The surface a binder must cover here mixes two kinds of chemistry. Helices present greasy patches of alanine, valine, isoleucine, methionine and tryptophan, while arginines, lysines and a few acids stand around them. A good binder has to bury nonpolar side chains against the first and place opposite charges against the second, without crowding either. The target is chorismate mutase from Enterobacterales, an enzyme on the route to phenylalanine and tyrosine, and the binder is a nanobody. Nothing here was measured: the structures and the outcomes alike were computed by a structure prediction model, and whether any of these designs really binds is unknown.

Target, chorismate mutase: MTSQQSIAPSQCANMEAIRNEIDAIDRQVIRLLARRFDYVKAAAPFKKNPDEVQARERFTSMLAQRRDWATDYGLDAEMIEKLYRDLVGWFIAQEMAHWSGQNAERA
Binder, starting nanobody: QVQLQESGGGVVGPGGSLRLACAFSGRIDFFIVFAWFRQTPGEERDFVAAIGRNSDWKSYGDFVEGRFTITRDNAKNTVNLQMNFLKPEDTADYYCAAVDGPTLPDAKFYWGQGTQVTVSS

In silico complex, binder last:
């Protein structure tokens, strides 16, 4: 059952075992992305109105850190950076639609 | 020194169509989202549509109801909004926006000057 320890990649006896481990991982990844979005939404009250330099420095630093983490885990840094650019953009778009629809922002 | 300039607004009858365009100049490689908003006098700006900078995901405000389509032309550095089946309540100033930053509070929004859309009989 899923309450047991995961099976190491080299110890999976067949494709069903491999699929089960990947499915379990992907479920956790999706849960963590949802939690990440909760914090993205919670950031709204801390409105900062950064200038161009501040915004770019924050974003560049964040992406550089993700690249470093990717390298640490043996993943391609460029591909992980592209993934985070897309994720961040989509979350920002969802937040814009959410707040506008909830009438939470004032112009 | 990024600049956004909208065009394509005008007057149209109910049920008509308009195509808005947003041209941007300057360095745009760091933007992650392009969007359209609209505003009537005395009201808050309202989200219309968004598109990813480097991918084809799109998002629309609920009031759009499938009537508008956002597209991006990377070769021309433009973002377009095709508006069909226009209603009087779509009358507003439409603004193009571009976003740089990892979250809304930490992001810089770049806005155009706006283009007026008027839907009247």
């Amino acid at each position: 059952m899923t309450s047991q320890q995961s099976i190491a990649p080299s110890q999976c006896a067949n494709m069903e075992a491999i699929r089960n481990e990947i499915d379990a991982i992907d479920r956790q990844v999706i849960r963590l992305l949802a939690r990440r979005f909760d914090y993205v939404k919670a950031a709204a009250p801390f409105k900062k109105n950064p200038d161009e330099v501040q915004a770019r420095e924050r974003f560049t630093s964040m992406l550089a850190q993700r690249r470093d983490w990717a390298t640490d885990y043996g993943l391609d840094a460029e591909m992980i950076e592209k993934l985070y650019r897309d994720l961040v953009g989509w979350f920002i778009a969802q937040e814009m639609a959410h707040w506008s629809g909830q009438n939470a922002e004032r112009a | 020194q990024v600049q956004l300039q909208e065009s394509g607004g005008g007057v149209v009858g109910p049920g008509g169509s308009l195509r808005l365009a947003c041209a941007f100049s300057g360095r745009i490689d760091f933007f992650i989202v392009f969007a359209w908003f609209r505003q009537t006098p005395g009201e808050e700006r309202d989200f219309v549509a968004a598109i990813g900078r480097n991918s084809d995901w799109k998002s629309y405000g609920d009031f759009v109801e499938g009537r508008f389509t956002i597209t991006r032309d990377n070769a021309k550095n433009t973002v377009n909004l095709q508006m069909n089946f226009l209603k009087p309540e779509d009358t507003a100033d439409y603004y193009c926006a571009a976003v740089d930053g990892p979250t809304l509070p930490d992001a810089k929004f770049y806005w155009g000057q706006g283009t007026q859309v008027t839907v009247s009989s």

Residues are counted sequentially along each chain as shown, not by an antibody numbering scheme.

In the starting model, CDR1 of the binder laid F30 against target R56 and I32 against target F59, V88 and G89. CDR2 offered W57 and S59 to the helix that carries D86, W90, A93 and Q94. CDR3 did the most varied work: V99 and L104 met the greasy patch around I92 and M96, F109 also touched M96, and D100 and D106 formed salt bridges with R56 and R58. Each variant below was built on the current lead, which at first was this starting design.

The first variant carried G to M at position 101, in the middle of CDR3. G101 only grazed target F59, V88 and I92, so a long, greasy side chain might seem to have something to gain. The modelled interface deteriorated badly, and the starting design stayed the lead. The model gave no dependable placement for M101, so there were no contacts to interpret. A likely reason is that this spot has little room for a side chain.

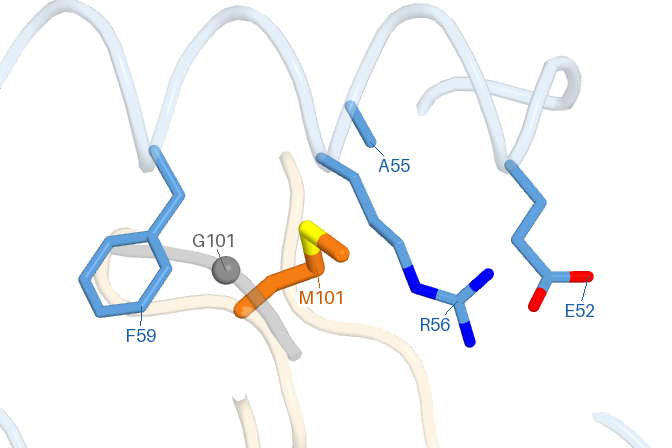
G to M at position 101, with the old side chain in gray, the new one in orange and target residues E52, A55, R56 and F59 in blue. Throughout, dashed lines are the polar contacts of just the one model drawn; the text counts only contacts that most of the models share.

The next change was D to E at position 106, also in CDR3. D106 lay against target R58 and formed a salt bridge with it. The change keeps the negative charge and lengthens the side chain by one carbon. This time the modelled interface improved, and E106 was carried forward. It kept both the contact and the salt bridge with R58, while the backbone of neighboring P105 gained a hydrogen bond to the backbone of target K48. The extra length probably suits a partner as long as arginine.

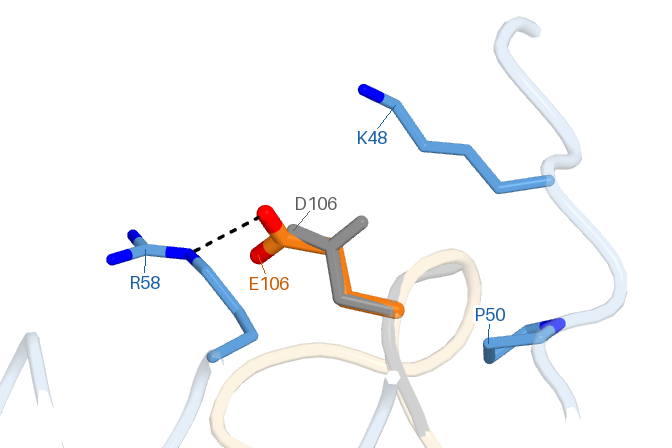
D to E at position 106, near target residues K48, P50 and R58.

The third variant had W to Y at position 57 in CDR2. W57 hydrogen-bonded to target D86 and lay over G89, W90 and A93. The modelled interface held about level, so W57 stayed in the lead. Y57 still covered G89, W90 and A93, but gave up the bond to D86 and made one to the backbone of W90 instead. Tyrosine is aromatic and can hydrogen-bond, as tryptophan can, which may be why the exchange cost so little.

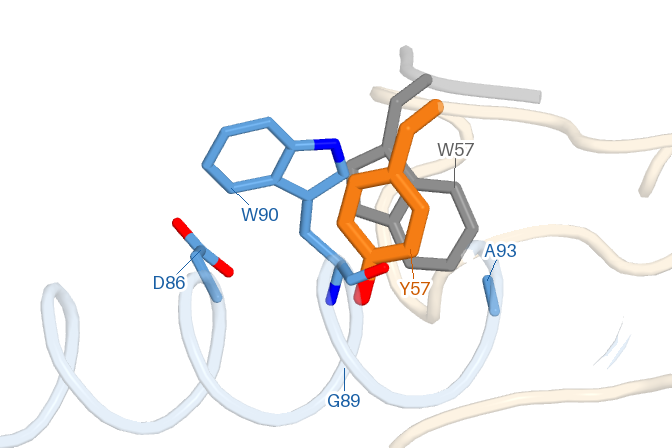
W to Y at position 57, facing target residues D86, G89, W90 and A93.

At position 100 in CDR3, the change was D to E. D100 formed a salt bridge with target R56, and the question was whether a longer acid would do better there, as it had at position 106. It did not: the modelled interface was essentially unchanged, and D100 was kept. E100 preserved the salt bridge and also rested against R56. The shared negative charge probably explains the even result.

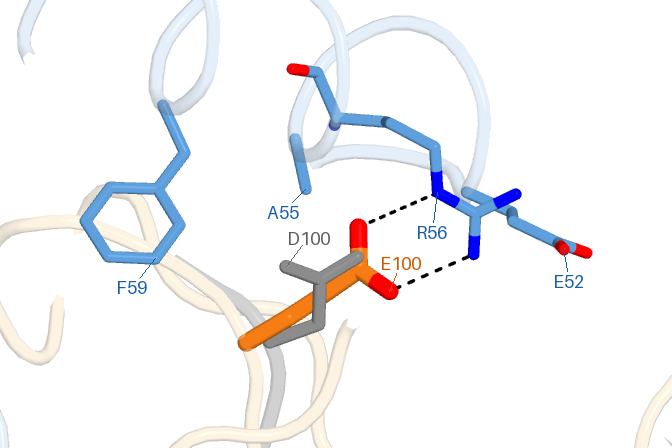
D to E at position 100, near target residues E52, A55, R56 and F59.

Two changes then came together in CDR3, G to N at position 101 and P to N at position 105. G101 merely grazed F59, V88 and I92 of the target. P105 sat against A43 and A44 and held its backbone hydrogen bond with K48. The modelled interface deteriorated badly, and the pair was dropped. Neither asparagine received a trustworthy placement, and the variant cannot say which change did the harm. Polar side chains beside alanines, or any side chain at all at 101, could each have contributed.

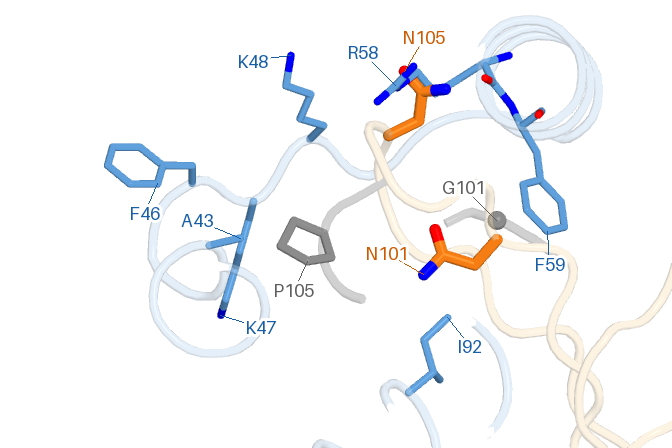
G to N at position 101 and P to N at position 105, laid onto the earlier design's pose, with target residues A43, F46, K47, K48, R58, F59 and I92.

Further along CDR3, the next variant put Y in place of A at position 107. A107 made only light contact with target P50 and A55. Tyrosine could in principle add aromatic surface near that proline. Instead, the modelled interface deteriorated badly and A107 remained. The model found no settled position for Y107, which left no contacts to read. Its bulk is the simplest suspect.

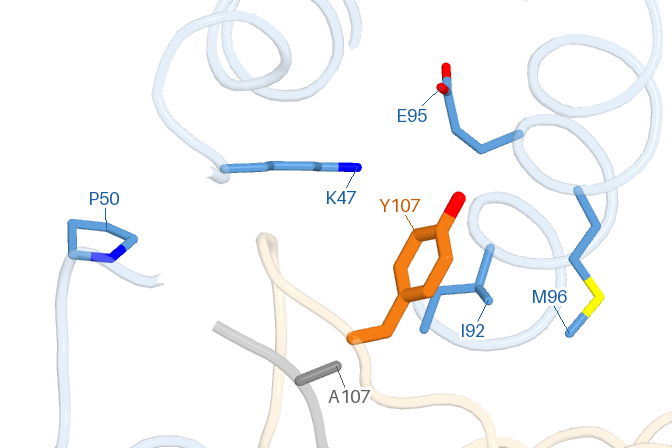
A to Y at position 107, with target residues K47, P50, I92, E95 and M96.

F to D at position 109 followed, near the end of CDR3. F109 lay against target M96, a greasy partner for an aromatic ring. The modelled interface deteriorated, though less severely than with Y107, and F109 stayed. D109 had no lasting contact with the target, although A35 of the binder moved into touch with M96. A charged side chain is a poor match for methionine, which probably accounts for the loss.

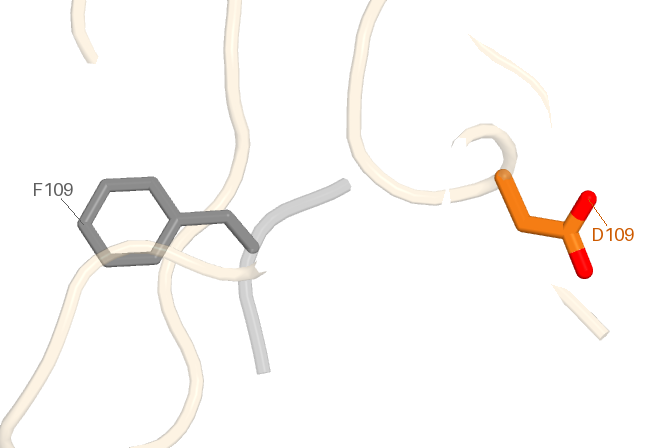
F to D at position 109, with the old binder laid onto the new pose and no target residue close enough to be drawn.

Position 107 came up again, this time as A to N. The old residue was the same A107, lightly touching P50 and A55 of the target, and asparagine is much smaller than tyrosine. Even so, the modelled interface deteriorated badly and the lead was unchanged. Again the new residue could not be placed with confidence. Since asparagine is polar and only moderately larger than alanine, the position seems to tolerate little beyond a very small side chain.

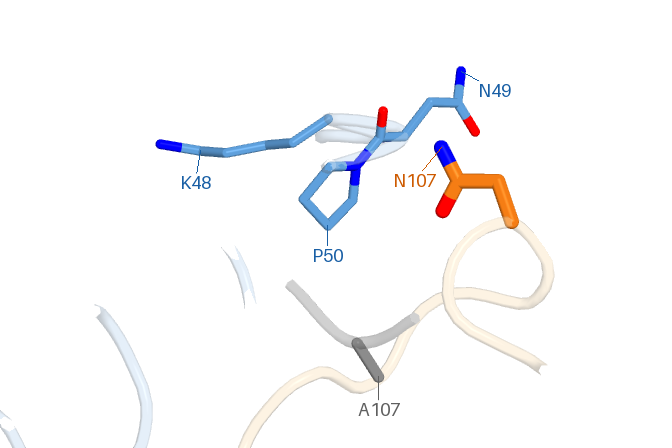
A to N at position 107, laid onto the earlier design's pose, with target residues K48, N49 and P50.

The next variant changed L to F at position 104 in CDR3. L104 touched target I92, E95 and M96. The modelled interface stayed about where it was, and L104 was retained. F104 kept E95 and M96, lost I92 and reached W99. Nearby, A35 came to rest on M96 and P105 on K47. One greasy side chain had replaced another, so a near-even trade is unsurprising.

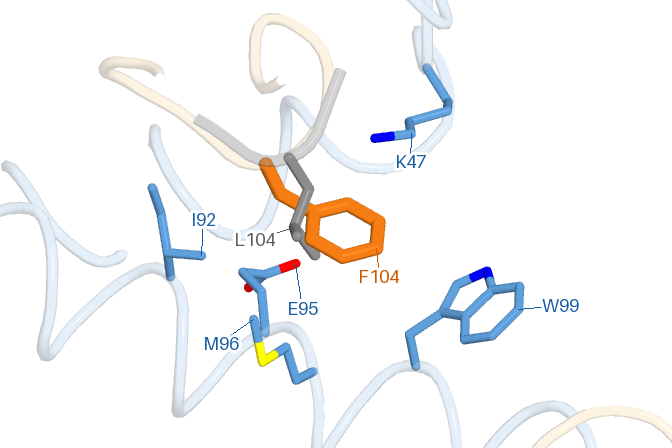
L to F at position 104, among target residues K47, I92, E95, M96 and W99.

Position 105 was then tested alone, with P to A. P105 touched A43 and A44 of the target and shared the backbone hydrogen bond with K48. The modelled interface improved, and A105 joined E106 in the lead. Contacts did not explain this: A105 kept A43 and the bond to K48 but lost A44, and L104 let go of I92. Perhaps the smaller residue simply fits more easily against the alanines.

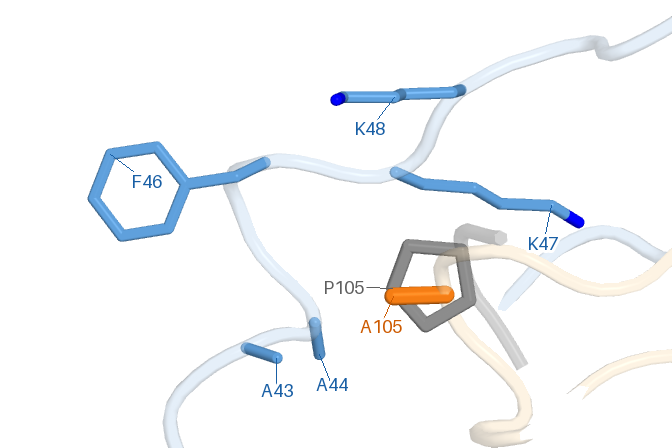
P to A at position 105, beside target residues A43, A44, F46, K47 and K48.

Two changes arrived together next, R to Q at position 53 in CDR2 and V to I at position 99 in CDR3. R53 sat close to target R85, positive charge near positive charge. V99 touched I92. The modelled interface improved, and both changes were carried forward. Q53 made no steady contact, while I99 kept I92 and added M96. E106 no longer lay along R58, though its salt bridge remained. Relief of the charge clash and the larger greasy contact are both plausible causes, but the pair was never separated, so neither can claim the gain.

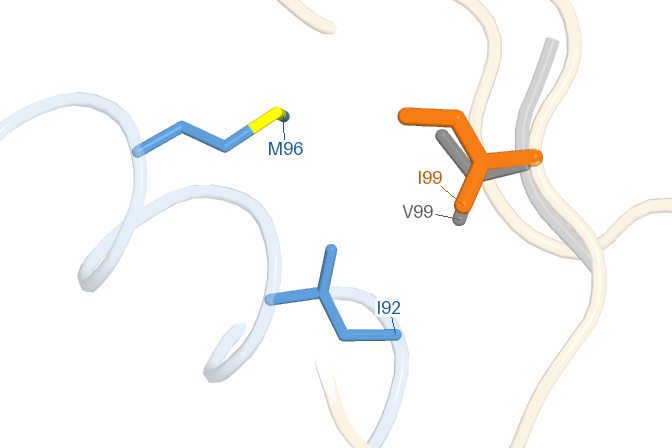
V to I at position 99, facing target residues I92 and M96.

With that lead in place, T to I at position 103 was tried in CDR3. T103 only skimmed V40 and I92 of the target. The modelled interface was not appreciably altered, and T103 stayed. I103 made a firmer contact with V40, and E106 again lay against R58. Isoleucine suits valine, but the added greasy contact evidently brought no net predicted benefit.

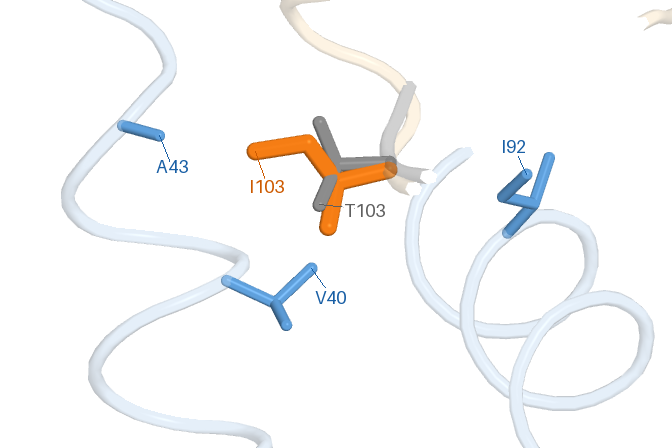
T to I at position 103, with target residues V40, A43 and I92.

The following variant paired I to L at position 32 in CDR1 with F to Q at position 109. I32 nestled against target F59, V88 and G89, and F109 against M96. The modelled interface deteriorated, and both old residues were kept. L32 held all its contacts and added R85, whereas Q109 only brushed K47. There were also new contacts elsewhere, including a salt bridge from binder D56 to target K82. The lost aromatic contact with M96 may have mattered most, as it seemed to with D109, but the pairing leaves that unproven.

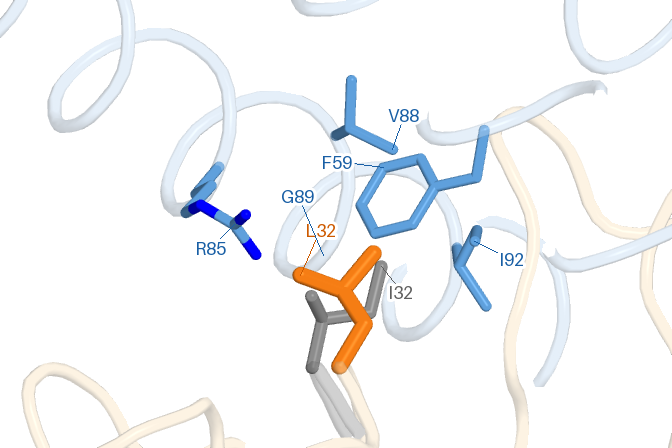
I to L at position 32, near target residues F59, R85, V88, G89 and I92.

P to N at position 102 in CDR3 was next. In the current lead, P102 rested on target R58, F59 and M62. The modelled interface deteriorated, so P102 remained. N102 kept F59 and M62 but not R58. Meanwhile I32 lost G89, and D100 lost its salt bridge with R56. A polar side chain is a weaker partner for phenylalanine and methionine, which fits the result.

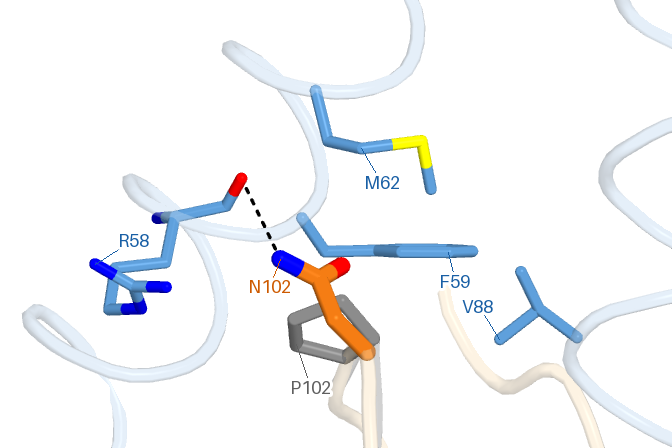
P to N at position 102, with target residues R58, F59, M62 and V88.

Two CDR2 changes were then combined, W to D at position 57 and S to T at position 59. W57 hydrogen-bonded to target D86 and covered G89, W90 and A93, while S59 hydrogen-bonded to Q94. The modelled interface was roughly the same, and the lead did not change. D57 kept only W90. T59 kept the bond to Q94 and added A93, and the backbone of F30 gained a hydrogen bond to R56. The contacts do not fully explain so mild an effect, since losing most of the tryptophan's surface might have been expected to cost more.

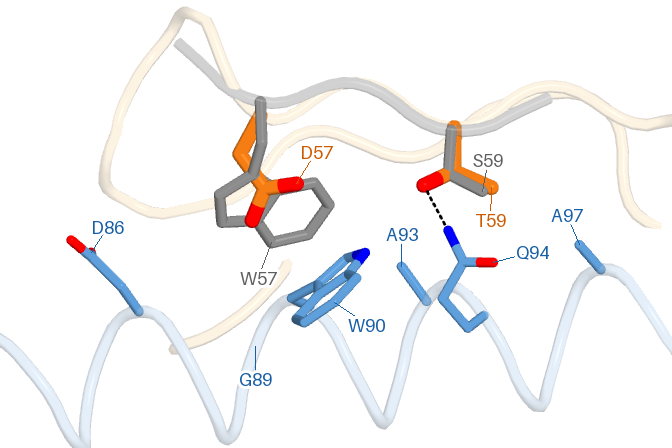
W to D at position 57 and S to T at position 59, facing target residues D86, G89, W90, A93, Q94 and A97.

Another CDR3 pair followed, D to T at position 100 and G to L at position 101. D100 held the salt bridge with target R56, and G101 just grazed F59, V88 and I92. The modelled interface deteriorated badly, and both changes were discarded. T100 lightly touched A55 and F59, without the charge to hold R56. L101 did find contacts, on A55 and R58, but I32 lost G89 and P102 lost F59. The missing charge and the added bulk are both reasonable suspects, and this variant cannot divide the blame.

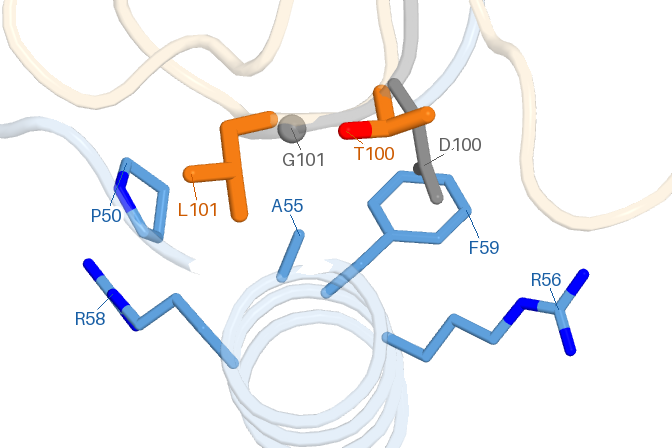
D to T at position 100 and G to L at position 101, near target residues P50, A55, R56, R58 and F59.

I to V at position 32 was joined with Y to H at position 110, at the end of CDR3. I32 covered target F59, V88 and G89, and Y110 lay against E52. The modelled interface barely moved, and the lead kept its original pair. V32 held F59 and G89 but lost V88, while H110 still met E52. Both replacements are modest in size and character, which may be why little changed.

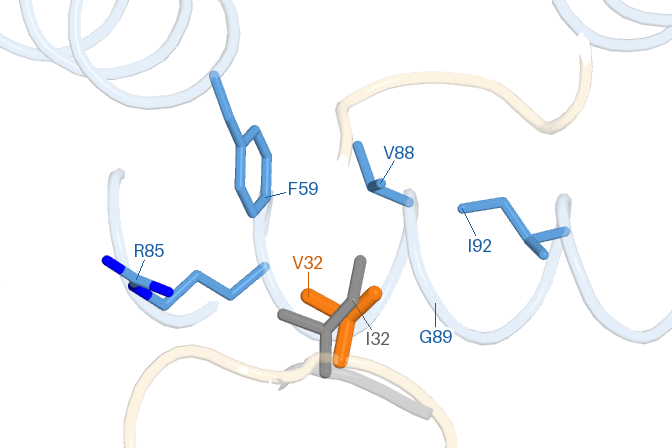
I to V at position 32, with target residues F59, R85, V88, G89 and I92.

One more variant combined I to L at position 32 with A to Q at position 105. I32 had the contacts just described, and A105 touched A43 and kept the backbone hydrogen bond with K48. The modelled interface deteriorated badly, and neither change was adopted. Yet the new side chains gained contacts: L32 added R85, and Q105 reached A44, F46 and K47 and hydrogen-bonded to E95. D100, however, lost its salt bridge with R56. That loss may be part of the answer, but the contacts do not settle it, and the two changes were not separated.

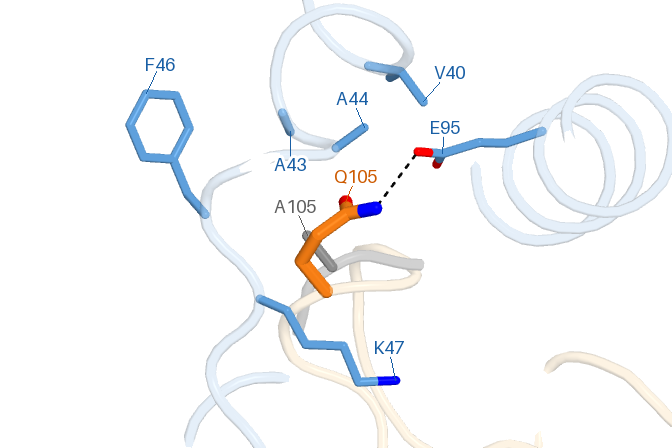
A to Q at position 105, among target residues V40, A43, A44, F46, K47 and E95.

The overall best was therefore the lead carrying Q53, I99, A105 and E106. Its modelled interface was far better than that of the starting design, though the model was only moderately confident in it.

Binder, final nanobody: QVQLQESGGGVVGPGGSLRLACAFSGRIDFFIVFAWFRQTPGEERDFVAAIGQNSDWKSYGDFVEGRFTITRDNAKNTVNLQMNFLKPEDTADYYCAAIDGPTLAEAKFYWGQGTQVTVSS

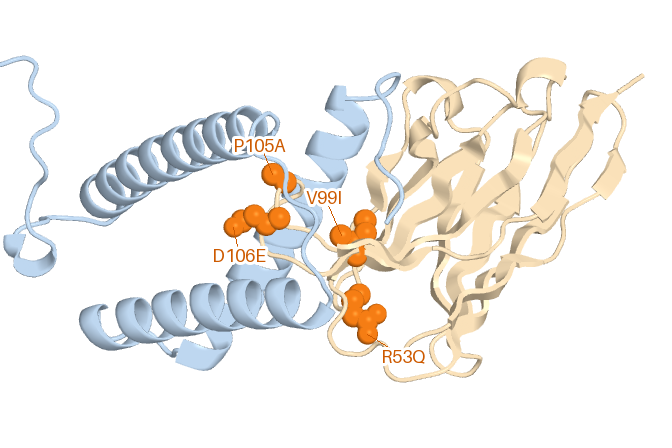
The whole final complex, with the target in pale blue, the binder in pale orange and the side chains that differ from the start as orange spheres.

For this target, the predictions favor a binder whose CDR3 carries most of the interface and matches each part of the surface in kind. Position 106 wants an acid facing R58, with glutamate preferred to aspartate. Position 100 accepts either acid opposite R56; an uncharged threonine appeared only in a poor pair, so its own cost is uncertain. Position 109 favors the aromatic phenylalanine against M96, since aspartate alone was worse and glutamine did poorly in company. Proline at 102 is preferred to asparagine beside F59 and M62.

Small residues matter just as much. Glycine at 101 and alanine at 107 are best left alone: every replacement tried at either place was far worse, although at 101 only methionine was tested by itself. At 105, alanine is favored over proline, and the polar residues tried there came only in poor pairs.

Other positions are more forgiving. Leucine or phenylalanine serves at 104, and threonine or isoleucine at 103. Position 57 tolerated tyrosine, and even aspartate when threonine stood at 59. At 32, valine was tolerated alongside histidine at 110, while leucine appeared only in losing pairs and remains unjudged. Glutamine at 53 and isoleucine at 99 are favored together, with their separate shares unknown.

Above all, the predictions warn against crowding the tight spots in CDR3, putting polar or charged groups against the greasy patch around M96, and treating extra contacts as proof of a better interface.